Redesigning a nanobody against Staphylococcus aureus nucleoside diphosphate kinase

The target was nucleoside diphosphate kinase from Staphylococcus aureus.

Target sequence: MERTFLMIKPDAVQRNLIGEVISRIERKGLKLVGGKLMQVPMELAETHYGEHQGKPFYNDLISFITSAPVFAMVVEGEDAVNVSRHIIGSTNPSEASPGSIRGDLGLTVGRNIIHGSDSLESAEREINLWFNENEITSYASPRDAWLYE

Starting nanobody sequence: DVQLVESGGGLVQAGGSLRLSCAASGFTVSSYYMYWGRQAPGKGREWVSGILRRKDTTYYADSVKGRFTISRDNAKNTLYLQMNNLKPEDTALYYCARVVNSGPRYSYWGQGTQVTVSS

The two are predicted to dock like this:
């Protein structure tokens, strides 16, 4: 079953939105298989955003993600990468559809609630980087018979 | 004890090649996300390339794609960085690192090996 990495960013953690965001993810039918509240160390942030080194916004990204705790997650489900990004909504919350996480809860691009991996390749990398194997739990869910054919 | 010892740096002309090695002890390199980083004088640290635990899937910073190749030799417990078509802007202290995202440290890294690329 496909997995993706999601991260509730410092703005949403400070706004007490962890529960609301998790609820939306679970109500869509995605299964939570790992999760942790953490302060992001500088080296993890630098590695996570390594593809953006040299871009104008890089230092702001590093500063922001390390400014306060995040809630990191691994979720599982059919087409989890694309499904997660659909329920998250457009990067700019003012352009995100009503009903999406960003459309309902965010106001500005720089405070857009949540990160989700943009491809299966990125999801594998980000899960590998952020979670040890023992922090991911594989379990069966009775609801799968009602979500999948 | 966890140790990472980098070697293979040196002075090379632009367009040249070097292969860096990272000898690991105290752990199995294939069990962790491993990466190469670099630090040039007057610049912050830059992530260069990474390799997934348990898989041979590799990733590269845009500045090095197509020129650098990360690899792992599990029999020798050693990580490599093959650097081709070197440019003066690649001049830096290169270090390898093991990611640990729990416990008292988030990464272990070595002392580094200097790479200097002359024009």
């Amino acid at each position: 079953m496909e997995r993706t990495f999601l991260m509730i960013k410092p703005d949403a953690v400070q706004r007490n939105l962890i529960g609301e965001v998790i609820s939306r993810i679970e109500r869509k039918g995605l299964k939570l298989v790992g999760g942790k509240l953490m302060q992001v160390p500088m080296e993890l942030a630098e590695t996570h955003y390594g593809e953006h080194q040299g871009k104008p916004f890089y230092n702001d990204l590093i500063s922001f993600i390390t400014s306060a705790p995040v809630f990191a997650m691994v979720v599982e489900g059919e087409d989890a990468v694309n499904v997660s990004r659909h329920i998250i909504g457009s990067t700019n919350p003012s352009e995100a559809s009503p009903g999406s996480i960003r459309g309902d809860l965010g106001l500005t691009v720089g405070r857009n609630i949540i990160h989700g991996s943009d491809s299966l390749e990125s999801a594998e990398r980000e899960i590998n980087l952020w979670f040890n194997e023992n922090e991911i739990t594989s379990y069966a869910s009775p609801r799968d018979a009602w979500l999948y054919e | 004890d966890v140790q990472l010892v980098e070697s293979g740096g040196g002075l090379v002309q632009a367009g040249g090649s070097l292969r860096l090695s990272c000898a690991a002890s105290g752990f199995t390199v294939s069990s962790y996300y491993m990466y190469w980083g670099r630090q040039a004088p007057g610049k912050g640290r830059e992530w260069v390339s990474g390799i997934l635990r348990r898989k041979d899937t590799t990733y590269y910073a845009d500045s090095v794609k197509g020129r650098f190749t990360i690899s792992r030799d599990n029999a020798k417990n050693t990580l490599y960085l093959q650097m081709n078509n070197l440019k003066p802007e690649d001049t830096a202290l290169y270090y390898c690192a093991r990611v640990v995202n729990s416990g008292p440290r988030y990464s272990y890294w070595g002392q580094g090996t200097q790479v200097t690329v002359s024009s």

All structures were computed, so every effect on binding is a prediction rather than a measurement.

The first variant combined p.Val99Ile, p.Asn101Pro and p.Arg105Lys in the binder's CDR3 loop. Val99 had rested against target Leu129, while Arg105 had no stable partner. Asn101 had hydrogen-bonded to the target backbone at Leu129, Trp130 and Asn132. The modelled interface improved greatly, and all three changes were kept. Binder Ile99 now met target Thr47, Pro101 lay against target Trp130, Phe131 and Asn132, and Lys105 remained free. Nonpolar packing may have compensated for the lost hydrogen bonds, although no single change could be credited.

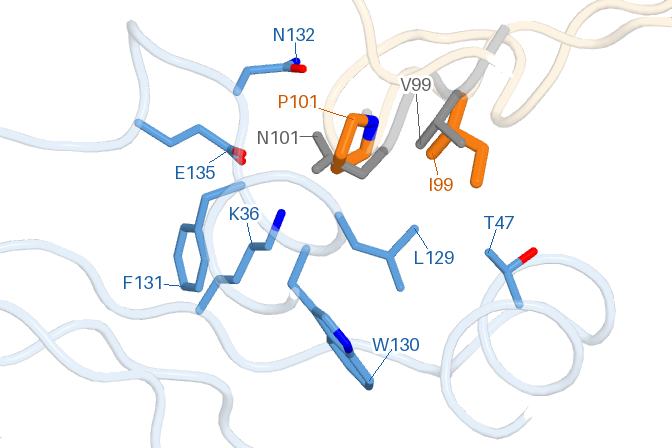
The changes p.Asn101Pro and p.Val99Ile near target Thr47 and Leu129 to Asn132, with old side chains gray, new ones orange and target residues blue. Each close-up shows one of several predicted models, with close polar atoms joined by dashes; the discussion ignores those that don't recur across predictions.

Next came p.Ser102Thr and p.Tyr106Phe. Binder Ser102 had hydrogen-bonded to target Asn132 and touched Glu135, and binder Tyr106 had leaned on target Pro41 and Leu44. This variant scored below the running best and was discarded. Both new side chains retained those partners, and Phe106 added target Glu43. Elsewhere, binder Trp109 lost that glutamate and binder Arg53 lost a hydrogen bond to the backbone of target Asn128, so these conservative changes may have acted indirectly.

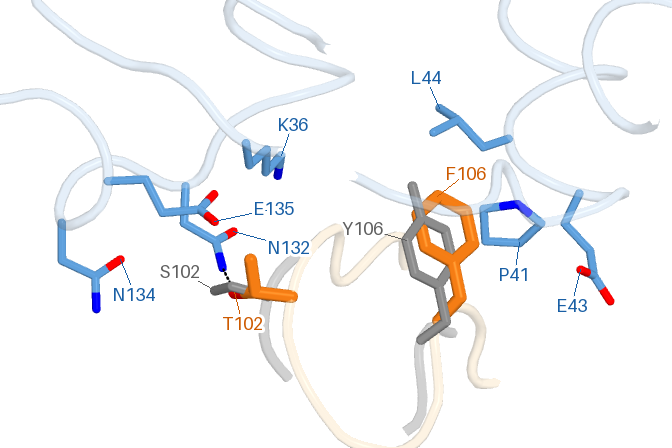
The changes p.Tyr106Phe and p.Ser102Thr with target Pro41, Glu43, Leu44, Asn132 and Glu135.

The changes p.Ser30Asn in CDR1 and p.Pro104Lys in CDR3 replaced residues with no lasting hold on the target. The pair was predicted to be beneficial and was carried forward. Neither new residue found a partner, and binder Tyr106 lost contact with target Leu44, so the contacts did not explain the gain.

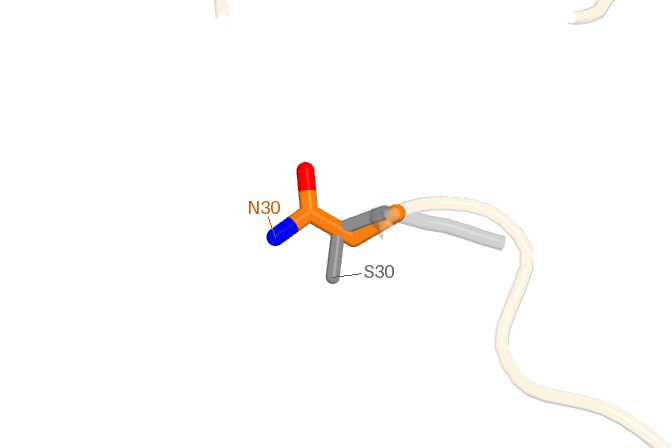
The change p.Ser30Asn, with no target residue near enough to draw.

The fourth variant carried p.Arg54Gly in CDR2 with p.Pro101Asn and p.Lys104Asp. Binder Arg54 had formed a salt bridge with target Glu133, and Lys104 had been free. Pro101 had covered target Trp130 to Asn132, its backbone bonded to target Lys36. The modelled interface improved, making this the running best. Binder Asn101 kept the Lys36 bond and hydrogen-bonded to target Asn132 and the Leu129 backbone, while Gly54 and Asp104 had no stable partners. An amide can both donate and accept hydrogen bonds, which may have helped offset the missing salt bridge.

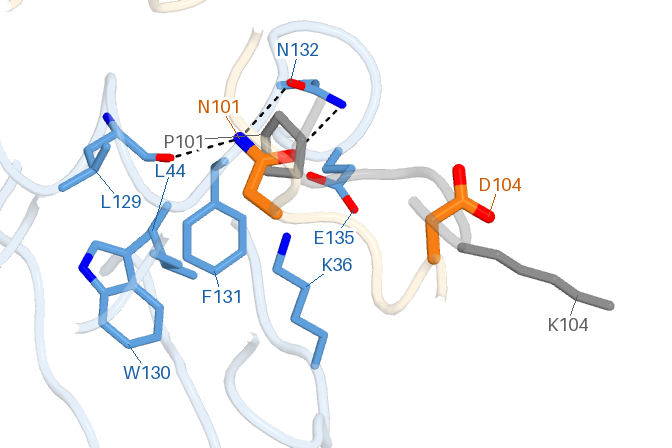
The changes p.Pro101Asn and p.Lys104Asp with target Lys36 and Leu129 to Asn132.

Another variant joined p.Leu52Tyr, p.Arg53Ser and p.Asn101Ile. Binder Leu52 had lain along a target helix at Glu124, Arg125 and Asn128. Arg53 had hydrogen-bonded to target Asn128 and the Phe131 backbone, close to the partners of binder Asn101. The combination scored far below the running best. The nanobody adopted a different pose, with Tyr52 bonded to target Asp60, Ile101 against target Phe57 and Asp60, and Ser53 unengaged. Removing polar anchors from two loops while enlarging the leucine probably spoiled the fit to the original site.

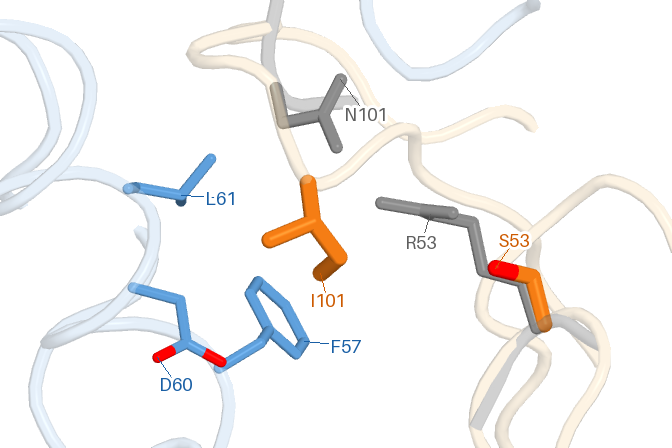
The changes p.Asn101Ile and p.Arg53Ser with target Phe57, Asp60 and Leu61, the old binder overlaid on the new pose.

The changes p.Asn101Gly and p.Ser107Thr replaced the amide bonded to target Leu129 and Asn132 and the serine bonded to target Glu43. The modelled interface deteriorated sharply. Binder Gly101 only grazed target Asn132 and Glu135, and Thr107 brushed target Pro41. The pose shifted, breaking the salt bridge from binder Arg45 to target Glu46. Glycine has no side chain and adds flexibility, so CDR3 may have lost support.

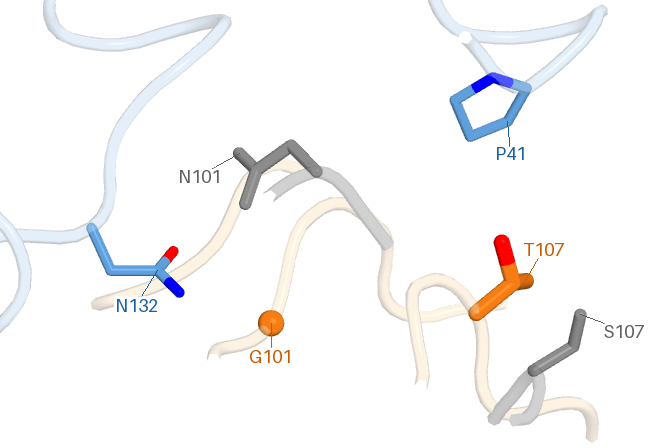
The changes p.Asn101Gly and p.Ser107Thr with target Pro41 and Asn132, the old binder overlaid on the new pose.

In the seventh variant, p.Asn101Gly accompanied p.Leu52Val and p.Ser107Ala. These shortened the side chains that had met target Asn132, the helix around Arg125, and Glu43, respectively. The set was predicted to be strongly deleterious. The nanobody could not be placed reliably, perhaps because three separate footholds had been trimmed at once.

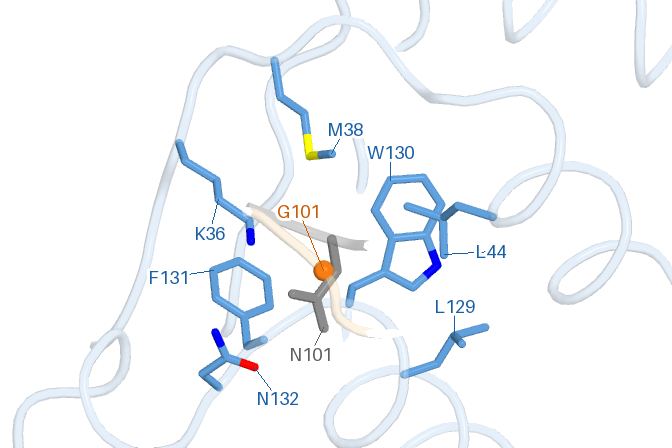
The change p.Asn101Gly with target Lys36, Leu129, Trp130 and Asn132.

Then p.Gly54Arg, p.Asp104Thr and p.Lys105Arg altered three positions that lacked stable target contacts. The result scored below the running best. Binder Arg54 regained its salt bridge with target Glu133, while Thr104 and Arg105 skimmed the target between Gln39 and Glu43. These added contacts did not account for the decline.

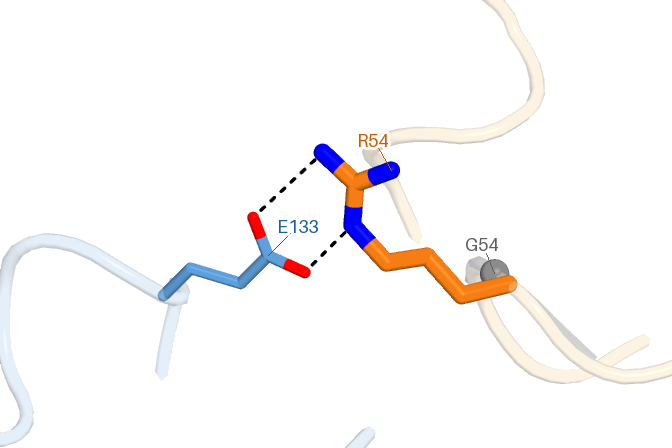
The change p.Gly54Arg with target Glu133.

The ninth variant combined p.Leu52Val, p.Thr57Ser and p.Asn101Gly. Binder Thr57 had no regular partner, whereas Leu52 had contacted the target helix and Asn101 the stretch from target Leu129 to Asn132. The modelled interface deteriorated severely, and no dependable pose emerged. Keeping binder Ser107 was therefore insufficient, which cast suspicion on the changes at 52 and 101 without separating them.

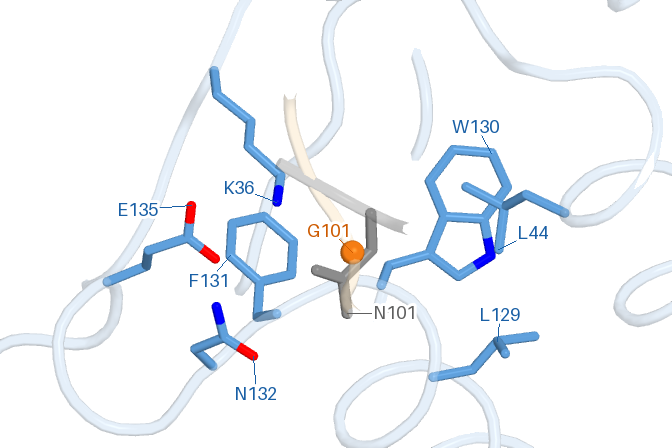
The change p.Asn101Gly with target Lys36, Leu129 to Asn132, and Glu135.

The pair p.Ile99Tyr and p.Asn101Pro followed. Binder Ile99 had nestled against target Leu44 and Leu129, near the hydrogen bonds of binder Asn101. This variant scored far below the running best, and its placement was too uncertain to assign contacts. Since proline at 101 had been tolerated in earlier designs, the likelier cause was a tyrosine too bulky for the leucine patch.

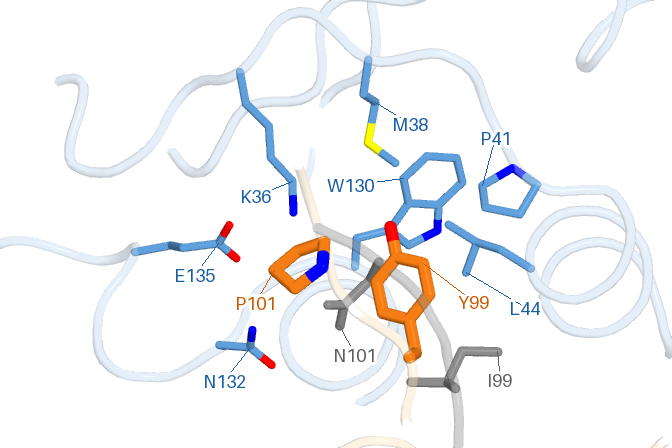
The changes p.Asn101Pro and p.Ile99Tyr with target Met38, Pro41, Leu44 and Trp130.

The next variant introduced p.Asn30Ser, p.Asn101Tyr and p.Lys105Arg. Of the old residues, only Asn101 had engaged the target, at Lys36, Leu129, Trp130 and Asn132. The predicted effect was highly deleterious. Binder Tyr101 touched target Met38, Leu44, Trp130 and Asn132 and bonded to the Leu129 backbone, while Ser30 and Arg105 stayed free. However, the pose shifted and binder Arg45 lost its salt bridges to target Glu43 and Glu46. Accommodating the ring may have displaced the framework.

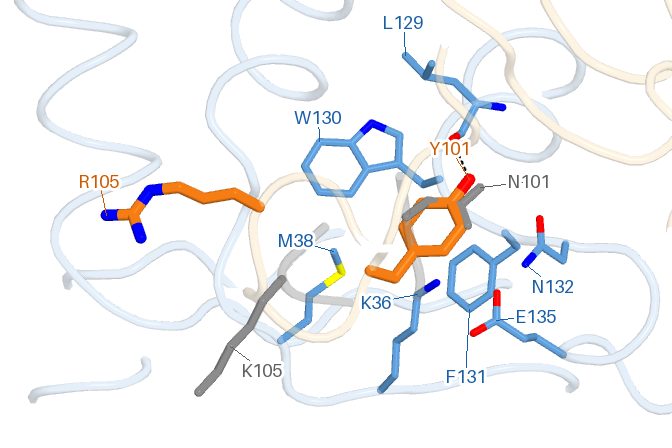
The changes p.Asn101Tyr and p.Lys105Arg with target Met38, Leu129, Trp130 and Asn132.

The twelfth variant paired p.Gly54Arg with p.Ser102Thr. Binder Gly54 had been unengaged, and Ser102 had only brushed target Lys36, Asn132 and Glu135. The pair was predicted to be roughly neutral and was not retained. Binder Arg54 again bridged to target Glu133, and Thr102 remained peripheral. The bridge seemed to add little, possibly because pairing charges costs them favorable interactions with water.

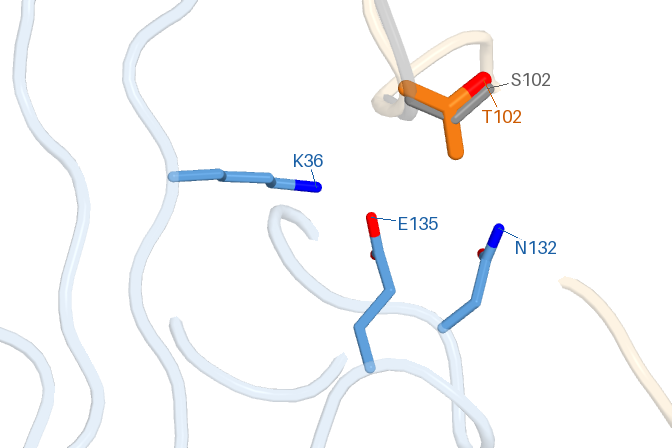
The change p.Ser102Thr with target Lys36, Asn132 and Glu135.

The CDR1 changes p.Tyr32Glu and p.Tyr33His came with p.Lys55Tyr in CDR2. Binder Tyr32 had grazed target Asn132, Tyr33 had rested on target Thr47 and Leu129, and Lys55 had formed a salt bridge with target Glu124. The modelled interface deteriorated greatly. Binder His33 bonded to the target backbone at Asn128 and Leu129, Tyr55 touched target Asn128, and Glu32 found no partner. The new contacts apparently could not make up for the salt bridges lost from both Lys55 and Arg45 of the binder.

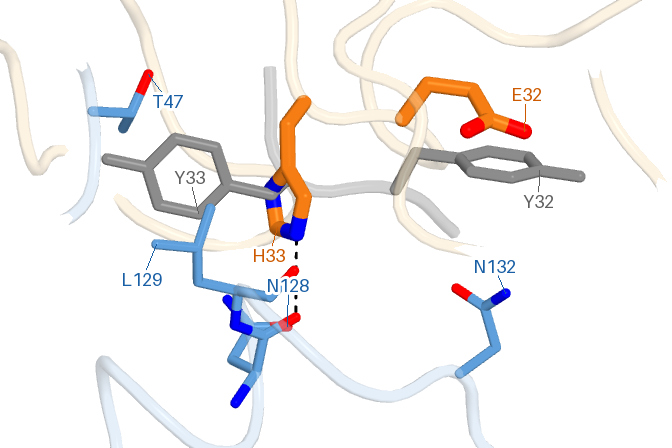
The changes p.Tyr33His and p.Tyr32Glu with target Thr47, Asn128, Leu129 and Asn132.

A further variant carried p.Asn101Met, p.Gly103Ile and p.Ser107Arg. Binder Asn101 had bonded to target Lys36, Leu129 and Asn132, Gly103 had been free, and Ser107 had bonded to target Glu43. It scored about level with the running best, which stayed in place. Binder Met101 lay against target Trp130 and Phe131, Ile103 reached target Gln39 and Pro41, and Arg107 formed a salt bridge with target Glu43. These gains may have balanced the loss of the hydrogen bonds at 101 and the salt bridges of binder Arg45.

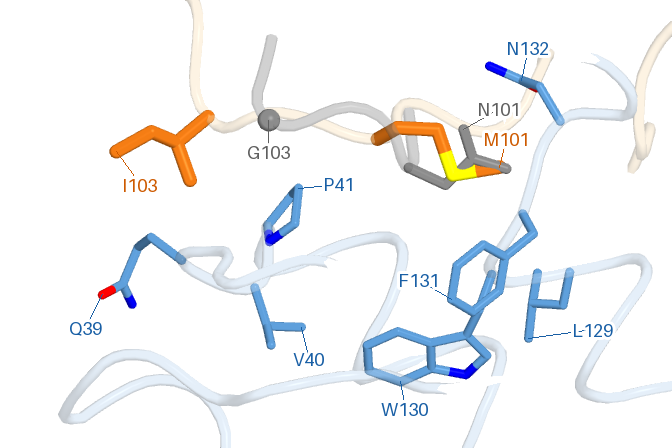
The changes p.Asn101Met and p.Gly103Ile with target Gln39, Pro41, Trp130 and Phe131.

The overall best was the fourth variant, which scored far above the start and had a confidently modelled interface. Its net changes were p.Ser30Asn, p.Arg54Gly, p.Val99Ile, p.Pro104Asp and p.Arg105Lys, with Asn101 restored.

Final nanobody sequence: DVQLVESGGGLVQAGGSLRLSCAASGFTVNSYYMYWGRQAPGKGREWVSGILRGKDTTYYADSVKGRFTISRDNAKNTLYLQMNNLKPEDTALYYCARIVNSGDKYSYWGQGTQVTVSS

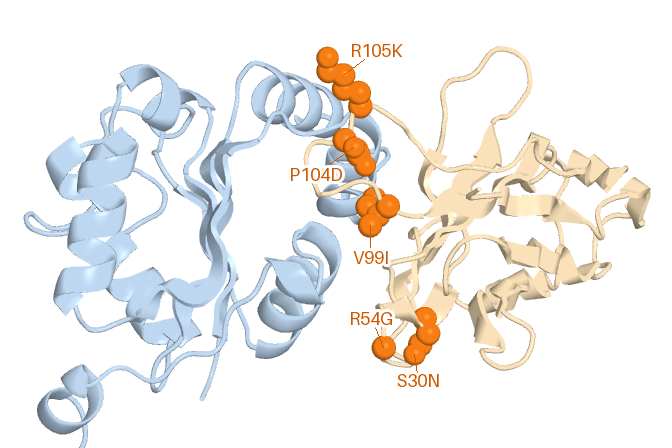
The final complex, with the target pale blue, the binder pale orange and side chains differing from the start as orange spheres.

Because changes were always made in groups, preferences at single positions remained inferences. The predictions favored an aliphatic binder residue at 99 against target Leu44 and Leu129, and asparagine at 101 to bond with target Leu129 and Asn132. Proline or methionine at 101 could serve in some combinations by packing against target Trp130 and Phe131. They also favored keeping binder Leu52, Arg53 and Lys55 along the target from Glu124 to Glu133, and aromatic Tyr33 on target Thr47 and Leu129. The acidic target residues Glu43 and Glu46 were suited by positive or hydrogen-bonding partners, such as binder Arg45 and Ser107.

The predictions disfavored combinations that put glycine, isoleucine or tyrosine at binder position 101, put tyrosine at 99, or resized Leu52. Restoring the salt bridge to target Glu133 brought no predicted gain, and new contacts generally did not repay the disruption of existing ones.